The starting design is a 78-residue minibinder that finds no reliable placement on its target, a ribonuclease from Micrococcaceae. All structures and binding outcomes here come from computation, not measurement.

Target sequence: MTTRTVVHGPDLSVELSLVAERLALASPAGAGDVGRTGRPLLVAGMDEVGRGALAGPVSVGVVVAALPDAGPQPAVRDSKVLSAKRREALVPEILAWGAAAAVGHAEPGEIDRYGISAALALAGRRAWHRVATDLGRIPDALVLDGRDNWLPRSPLQASVGLAPGPGAVHLQVKADATCATVAAASILAKVERDGLMTGLAEAFPDYGWEGNKGYGAAVHRQAILDRGPSPYHRMSWNLGLSRGQESTPVWPQRPEQGREQGLQQGEWTA

Starting binder sequence: MLSREEQDRYHAAVEAARRDEAAARRLLDSLLARLEEPDPRARRQLRGIFRFVVWMFVPEEGRERYAEFERRVIERLQ

Predicted starting complex, target first:
């Protein structure tokens, strides 16, 4: 039976359904831009890494496929299943496969200034800008991992000069496990962010970043208590310090507090 | 390897660079000058700081130039 031999991994089914949807809207020919202009439809996949870390950037990857004929797909998988060595080996294959690819970051000071949701959106807008610049136009559609379209939350002042955001966003739960563009984007973002944290770990080994990548492992939290936070920490977050021990809180009051993650925010009114 | 005092100076330099583009350029120039540090342990530490400073303060479109420079330095040392 054919159902027994199917190996489940990310593929282009969702991305191709968006292509088919665009063709169906192109009445009456049904061929749309692909059929009439000869140019492929550009479908981007996007995913984030580092949202919950105590230190380092929040990072967003974007990979664009030119459809319907993107060529042989790299052996991408859910990034949590791949070893670090396998993820690194896939990077050149993803870059050769994608019509464009980029990773964007928001640094800890930006997270402190704007809040995590807006900083995440800024990282995404930076990656989107880079792929739009490389392609000479914005992609036709975006598959975004999850249930929340956070991309419009990018701060206006920090977004000056960036390419326009996507017109159509398709939200896909667990897209890094099912959608090839999103899986590829997740791998690129994780490899790049992990490399930054590993490099810092060489310089500043006390925080355990070689292993924890800036996340709140016990060794990381203990090092913050013992040595204090570094310039690479998200100072507006709960780092485990007493309020008298924090150097300078950097978070401004936010008018839309319910739009942030809320995790690790200090008590503004207390 | 870098002394604690040197590490603290780099931390302070990064904080200054967040507020002052000229400080960021001076920090980057200082790190570039030290990529050939003779002590292998200190060299790895300085490369870690350099990569992060490039990422943090250099606009995305300019970063490949610094990555290429770093690669050429590494090749000369081998």
């Amino acid at each position: 039976m054919t159902t027994r031999t199917v190996v489940h991994g990310p593929d282009l089914s969702v991305e191709l359904s968006l292509v088919a949807e665009r063709l169906a809207l192109a009445s009456p020919a049904g061929a749309g831009d692909v059929g009439r202009t000869g140019r492929p439809l550009l479908v981007a996949g996007m995913d984030e890494v580092g949202r919950g870390a105590l230190a380092g950037p929040v990072s967003v990857g974007v990979v664009v496929a030119a459809l319907p004929d993107a060529g042989p797909q790299p052996a991408v998988r859910d990034s949590k299943v791949l070893s670090a060595k396998r993820r690194e080996a896939l990077v050149p294959e993803i870059l050769a496969w994608g019509a464009a690819a980029a990773v964007g970051h928001a640094e800890p000071g930006e997270i402190d200034r704007y809040g995590i949701s807006a900083a995440l959106a800024l990282a995404g807008r930076r990656a989107w800008h880079r792929v739009a610049t490389d392609l000479g136009r914005i992609p036709d559609a975006l598959v975004l991992d999850g249930r929340d379209n956070w991309l419009p939350r990018s701060p206006l002042q920090a977004s000056v000069g960036l390419a326009p955001g996507p017109g159509a966003v398709h939200l896909q739960v667990k897209a890094d496990a099912t959608c090839a563009t999103v899986a590829a984007a997740s791998i690129l973002a994780k490899v790049e962010r992990d490399g930054l944290m590993t490099g810092l770990a060489e310089a500043f080994p006390d925080y355990g970043w070689e292993g924890n990548k800036g996340y709140g492992a016990a060794v990381h939290r203990q090092a913050i208590l013992d040595r204090g936070p570094s310039p690479y920490h998200r100072m507006s977050w709960n780092l485990g310090l007493s309020r008298g021990q924090e150097s300078t809180p950097v978070w401004p009051q936010r008018p839309e507090q319910g739009r942030e993650q809320g995790l690790q925010q200090g008590e503004w009114t207390a | 390897m870098l002394s604690r005092e040197e590490q603290d100076r780099y931390h302070a330099a990064v904080e200054a660079a967040r507020r002052d583009e000229a400080a960021a350029r001076r920090l980057l120039d200082s790190l570039l000058a030290r990529l050939e540090e003779p002590d292998p342990r200190a060299r790895r530490q300085l490369r870690g700081i350099f990569r992060f400073v490039v990422w943090m303060f250099v606009p995305e479109e300019g970063r490949e130039r610094y990555a290429e420079f770093e690669r050429r330095v590494i090749e000369r040392l081998q």

Every change is made in the binder, and each round is compared with the best design so far.

## Round 1: Arg44

Binder Arg44, in helix 3, has no assignable contacts yet. Does predicted binding go down after p.Arg44Gln?

No, it stays about level, and the starting design is kept. The variant also lacks a reliable placement, so contacts explain nothing here.

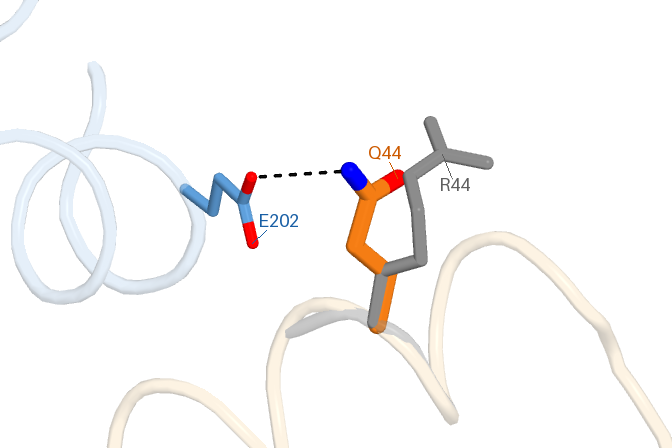
The p.Arg44Gln site, with the old side chain (gray) overlaid on the new (orange) and target Glu202 in blue. Throughout, dashed lines are the polar contacts of just the one model drawn; some don't hold up in repeat predictions, and the text doesn't count them.

## Round 2: Gln7

Binder Gln7, in helix 1, likewise has no established partner. Could p.Gln7Phe boost binding?

No, it is predicted to reduce binding and is dropped. An aromatic ring replaces a polar amide, but with neither design docked convincingly, the cause is unclear.

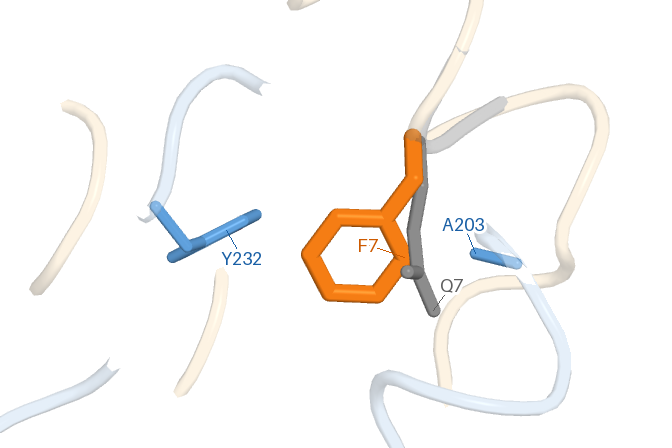
An overlay of p.Gln7Phe, with target Ala203 and Tyr232.

## Round 3: Val58

Binder Val58 lies in a loop, with no contacts to assign. Is p.Val58Leu likely to hurt the interaction?

No, it is predicted to help greatly, and it is carried forward. The binder now takes a defined position, yet Leu58 makes no lasting target contact. The longer side chain may act indirectly, through the binder's own packing.

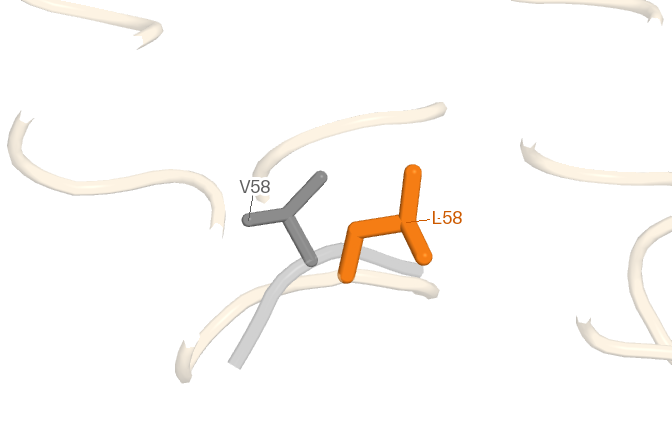
An overlay of p.Val58Leu, with no target residue close enough to draw.

## Round 4: Tyr10, Arg26, Arg44 and Phe52

Consider p.Tyr10Phe + p.Arg26Tyr + p.Arg44His + p.Phe52Arg. In binder helix 3, Arg44 forms a salt bridge with target Glu202, and Phe52 rests against target Pro108, Leu200 and Tyr232. Binder Tyr10 (helix 1) and Arg26 (helix 2) have no consistent target partners. Does the set raise, lower or preserve binding?

It lowers predicted binding sharply and is discarded. The defined placement disappears, plausibly because Arg52 brings charge to a hydrophobic patch while His44 is too short and weakly charged to keep the bridge.

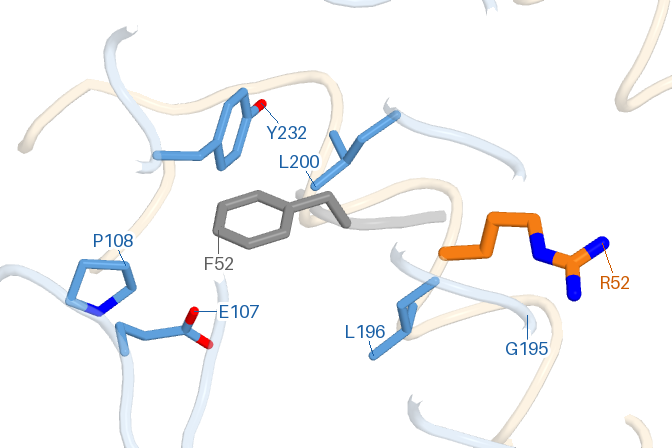
The p.Phe52Arg site, with target residues including Pro108, Leu200 and Tyr232.

## Round 5: Leu27 and Phe57

Binder Phe57, in helix 3, lies against target Glu107, while binder Leu27, in helix 2, makes no regular target contact. Is p.Leu27Phe + p.Phe57Val expected to increase affinity?

No, a large decrease is expected, and neither change is kept. The variant has no dependable docking position. Valine offers less surface and suits helices poorly, though a bulkier residue 27 could also disturb the fold.

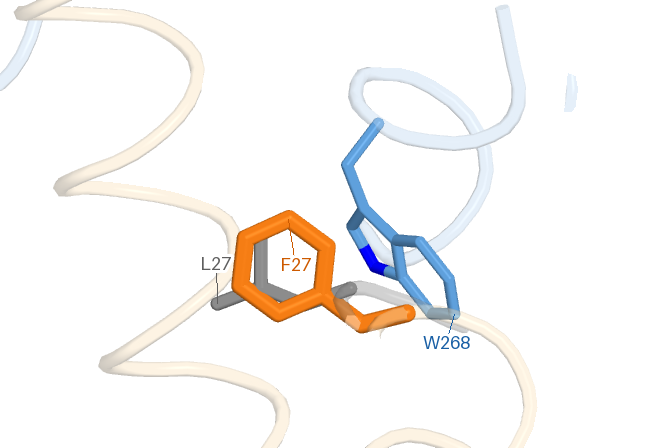
The p.Leu27Phe site, with target Trp268.

## Round 6: Phe57 and Arg63

Binder Phe57 touches target Glu107, and binder Arg63, in helix 4, touches the similarly charged target Arg130. Which way does affinity move with p.Phe57Arg + p.Arg63Asp?

Steeply downward in the prediction, so the pair is dropped. Both new charges look complementary, yet no credible complex emerges. Losing the ring at binder position 57, as in round 5, may outweigh any attraction.

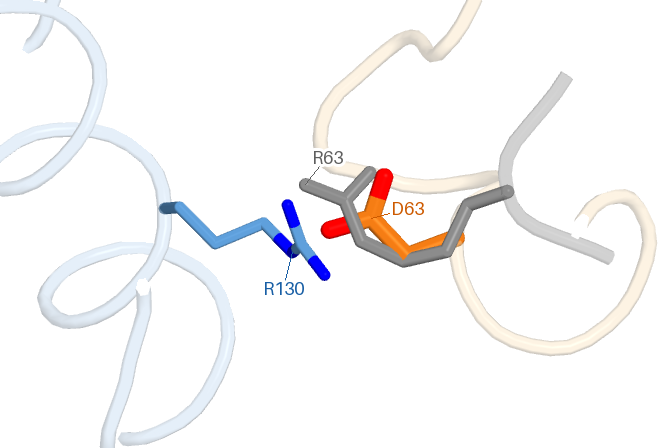
An overlay of p.Arg63Asp on the earlier complex, with target Arg130.

## Round 7: Glu15 and Phe52

Binder Glu15, in helix 1, touches target Pro231 and Trp251, and binder Phe52 meets target Pro108, Leu200 and Tyr232. Does binding go down after p.Glu15Arg + p.Phe52Tyr?

No, predicted binding goes up instead, and both changes are kept. Arg15 retains only target Pro231. Tyr52 keeps target Leu200 and Tyr232 but trades Pro108 for Glu107, to which it hydrogen-bonds. Adding a hydroxyl while preserving the ring may suit this partly polar patch, although Arg15 could also be responsible.

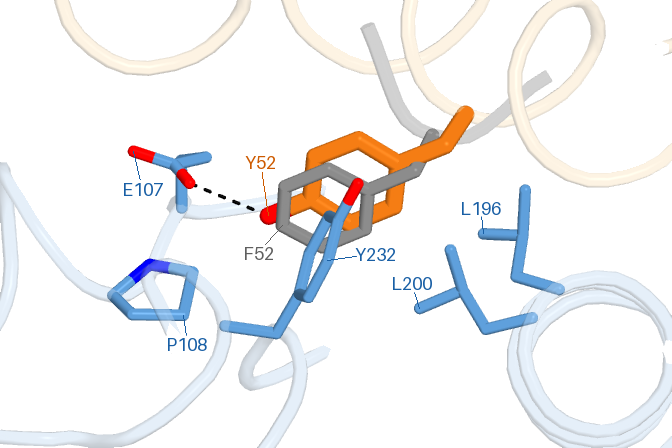
The p.Phe52Tyr site, with target Glu107, Pro108, Leu196, Leu200 and Tyr232.

## Round 8: Arg4, Asp20, Arg51 and Met56

In binder helix 3, Arg51 covers target Gly195 and Leu196, and Met56 reaches target Pro57, His105 and Glu107. Binder Arg4, in helix 1, sits near the positive target Arg227, while binder Asp20, in a loop, has no stable target partner. Could p.Arg4Ala + p.Asp20Lys + p.Arg51Met + p.Met56Ala strengthen binding?

No, predicted binding falls greatly, and the set is rejected. Ala4 and Lys20 make no lasting target contacts, Met51 keeps only target Leu196, and Ala56 only target Glu107. The binder shifts: its Tyr52 stops packing against target Glu107, and its Trp55 gains target His105 but loses a hydrogen bond to target Glu192. Thinner packing probably costs more than relieving repulsion gains.

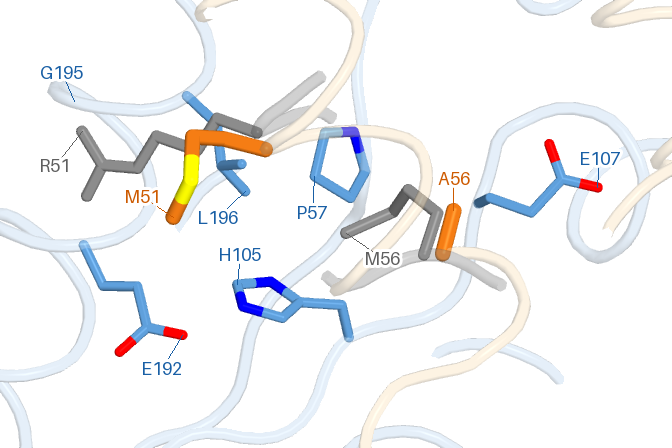
The p.Arg51Met + p.Met56Ala sites, with target Pro57, His105, Glu107, Glu192, Gly195 and Leu196.

## Round 9: Ala13, Ser30, Ala42 and Trp55

Binder Trp55, in helix 3, lies against target Glu192 and Leu196 and hydrogen-bonds to the former. Binder Ala13, Ser30 and Ala42, in helices 1, 2 and 3, lack regular target contacts. Is p.Ala13Glu + p.Ser30Arg + p.Ala42Leu + p.Trp55Asn likely to hurt the interaction?

No, it is predicted to help, and all four are carried forward. Asn55 keeps only target Leu196, and the other three still lack target partners. Binder Leu2 now touches target Ala203 and binder Arg4 touches target Arg227, while binder Tyr52 loses its hydrogen bond and packing with target Glu107. These mixed gains and losses do not clearly explain the improvement.

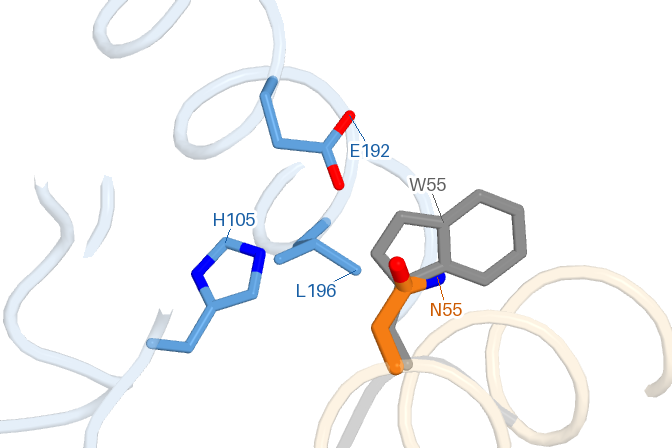
The p.Trp55Asn site, with target His105, Glu192 and Leu196.

## Round 10: Met1

Consider p.Met1Thr, in the binder's opening loop, where methionine has no persistent target contact. Does it raise, lower or preserve binding?

It roughly preserves predicted binding and is not adopted. Thr1 finds no target partner either, which probably explains the indifference.

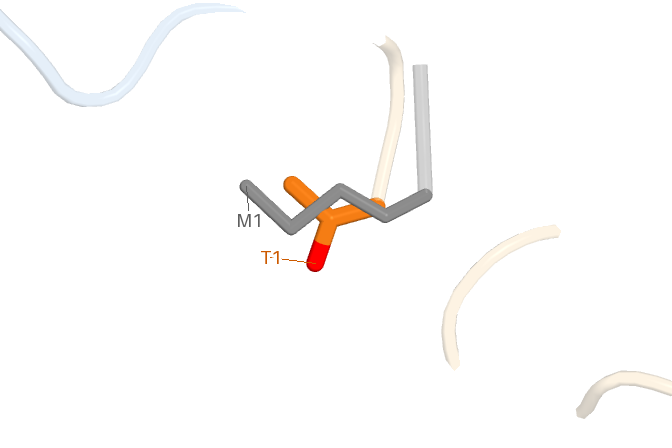
The p.Met1Thr site, with no target residue near enough to show.

## Round 11: Val14 and Gln45

Binder Val14, in helix 1, rests on target Pro231 and Tyr232. Binder Gln45, in helix 3, touches target Glu202 and Ala203 and hydrogen-bonds to the Glu202 backbone. Is p.Val14Thr + p.Gln45Glu expected to increase affinity?

No, little difference is expected, and the best design so far stays. Both positions keep their packing. Thr14 adds a hydrogen bond to target Tyr232, and binder His11 gains target Ser230, but Glu45 loses the backbone bond and puts one acid beside another. These effects may cancel.

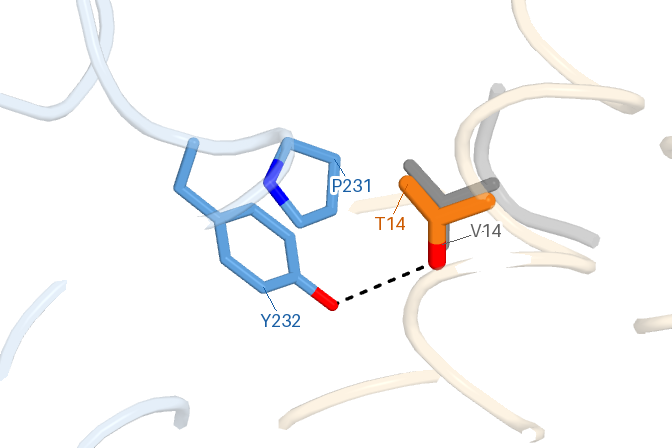
The p.Val14Thr site, with target Pro231 and Tyr232.

## Round 12: His11, Tyr52, Asn55 and Phe57

Binder His11, in helix 1, nestles against target Phe204, Pro231 and Tyr232. In binder helix 3, Tyr52 meets target Leu200 and Tyr232, Asn55 meets target Leu196, and Phe57 meets target Glu107. Which way does affinity move with p.His11Trp + p.Tyr52Trp + p.Asn55Ile + p.Phe57Lys?

Far downward in the prediction, and nothing is kept. The binder no longer docks reliably. Two tryptophans may crowd target Tyr232, and the ring at binder position 57 is again missing, but no single cause is isolated.

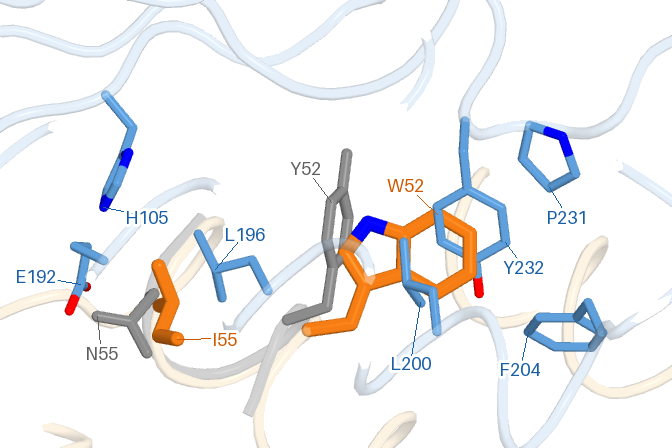
An overlay of p.Tyr52Trp + p.Asn55Ile on the earlier complex, with target residues including Leu196, Leu200 and Tyr232.

## Round 13: Leu2 and Tyr52

Binder Leu2, in the opening loop, touches target Ala203, and binder Tyr52 lies against target Leu200 and Tyr232. Does binding go down after p.Leu2Tyr + p.Tyr52Met?

Yes, predicted binding drops sharply, and the pair is discarded. The placement becomes uncertain. Flexible methionine may substitute poorly for a flat ring, or tyrosine may be too bulky at position 2.

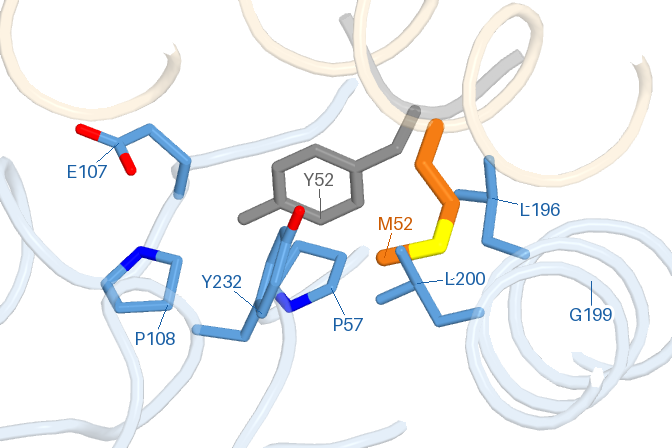
An overlay of p.Tyr52Met on the earlier complex, with target residues including Leu200 and Tyr232.

## Round 14: Leu2, Gln7, Arg18 and Arg44

Binder Leu2 touches target Ala203, and binder Gln7 meets target Phe204 and hydrogen-bonds to target Arg227. Binder Arg18, in helix 1, forms a salt bridge with target Glu107, touches target Gly109 and hydrogen-bonds to the backbone of target Pro231. Binder Arg44 pairs with target Glu202. Could p.Leu2Tyr + p.Gln7Arg + p.Arg18Tyr + p.Arg44Ser boost binding?

No, a large loss is predicted, and the set is dropped. No trustworthy placement remains. Removing both salt bridges is a likely cause, and Arg7 may also repel target Arg227.

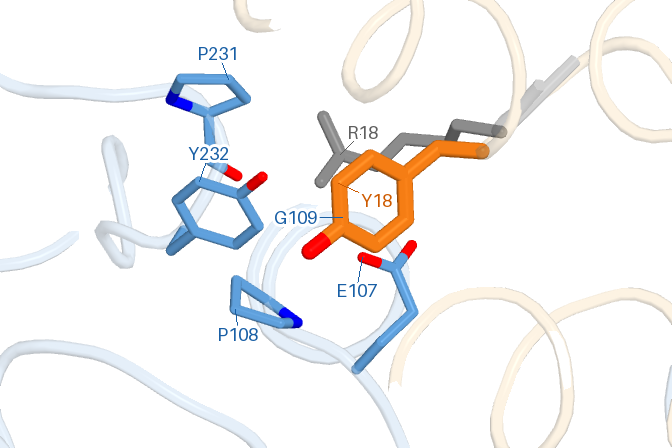
An overlay of p.Arg18Tyr on the earlier complex, with target Glu107, Pro108, Gly109, Pro231 and Tyr232.

## What the predictions favor

The best design overall comes from round 9 and is predicted to bind far better than the start. It carries p.Ala13Glu + p.Glu15Arg + p.Ser30Arg + p.Ala42Leu + p.Phe52Tyr + p.Trp55Asn + p.Val58Leu.

Final binder sequence: MLSREEQDRYHAEVRAARRDEAAARRLLDRLLARLEEPDPRLRRQLRGIFRYVVNMFLPEEGRERYAEFERRVIERLQ

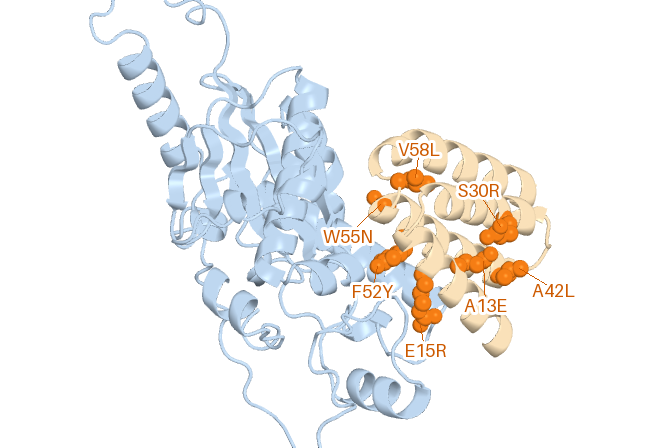
The final complex, with the target pale blue, the binder pale orange and side chains that differ from the start as orange spheres.

The predictions favor a binder whose helices 1 and 3 cover a largely hydrophobic target patch formed by Leu196, Leu200, Ala203, Phe204, Pro231 and Tyr232. Binder His11, Val14, Ile49 and a phenylalanine or tyrosine ring at position 52 supply central packing, extended by the long Arg51 and Met56. Around them, binder Arg18 and Arg44 pair with target Glu107 and Glu202, and the amides of binder Gln7 and Gln45 add hydrogen bonds. Position 55 needs no large ring. Leucine at position 58 is the only benefit traced to a single change, despite lacking a stable target contact.

The predictions disfavor replacing binder Phe57 with valine or a basic residue, putting arginine, tryptophan or methionine at position 52, or placing tyrosine at position 2. They also disfavor trimming positions 51 and 56 and removing the salt-bridging arginines once the binder is docked. These warnings all rest on combined changes, so each marks a likely risk rather than an isolated cause.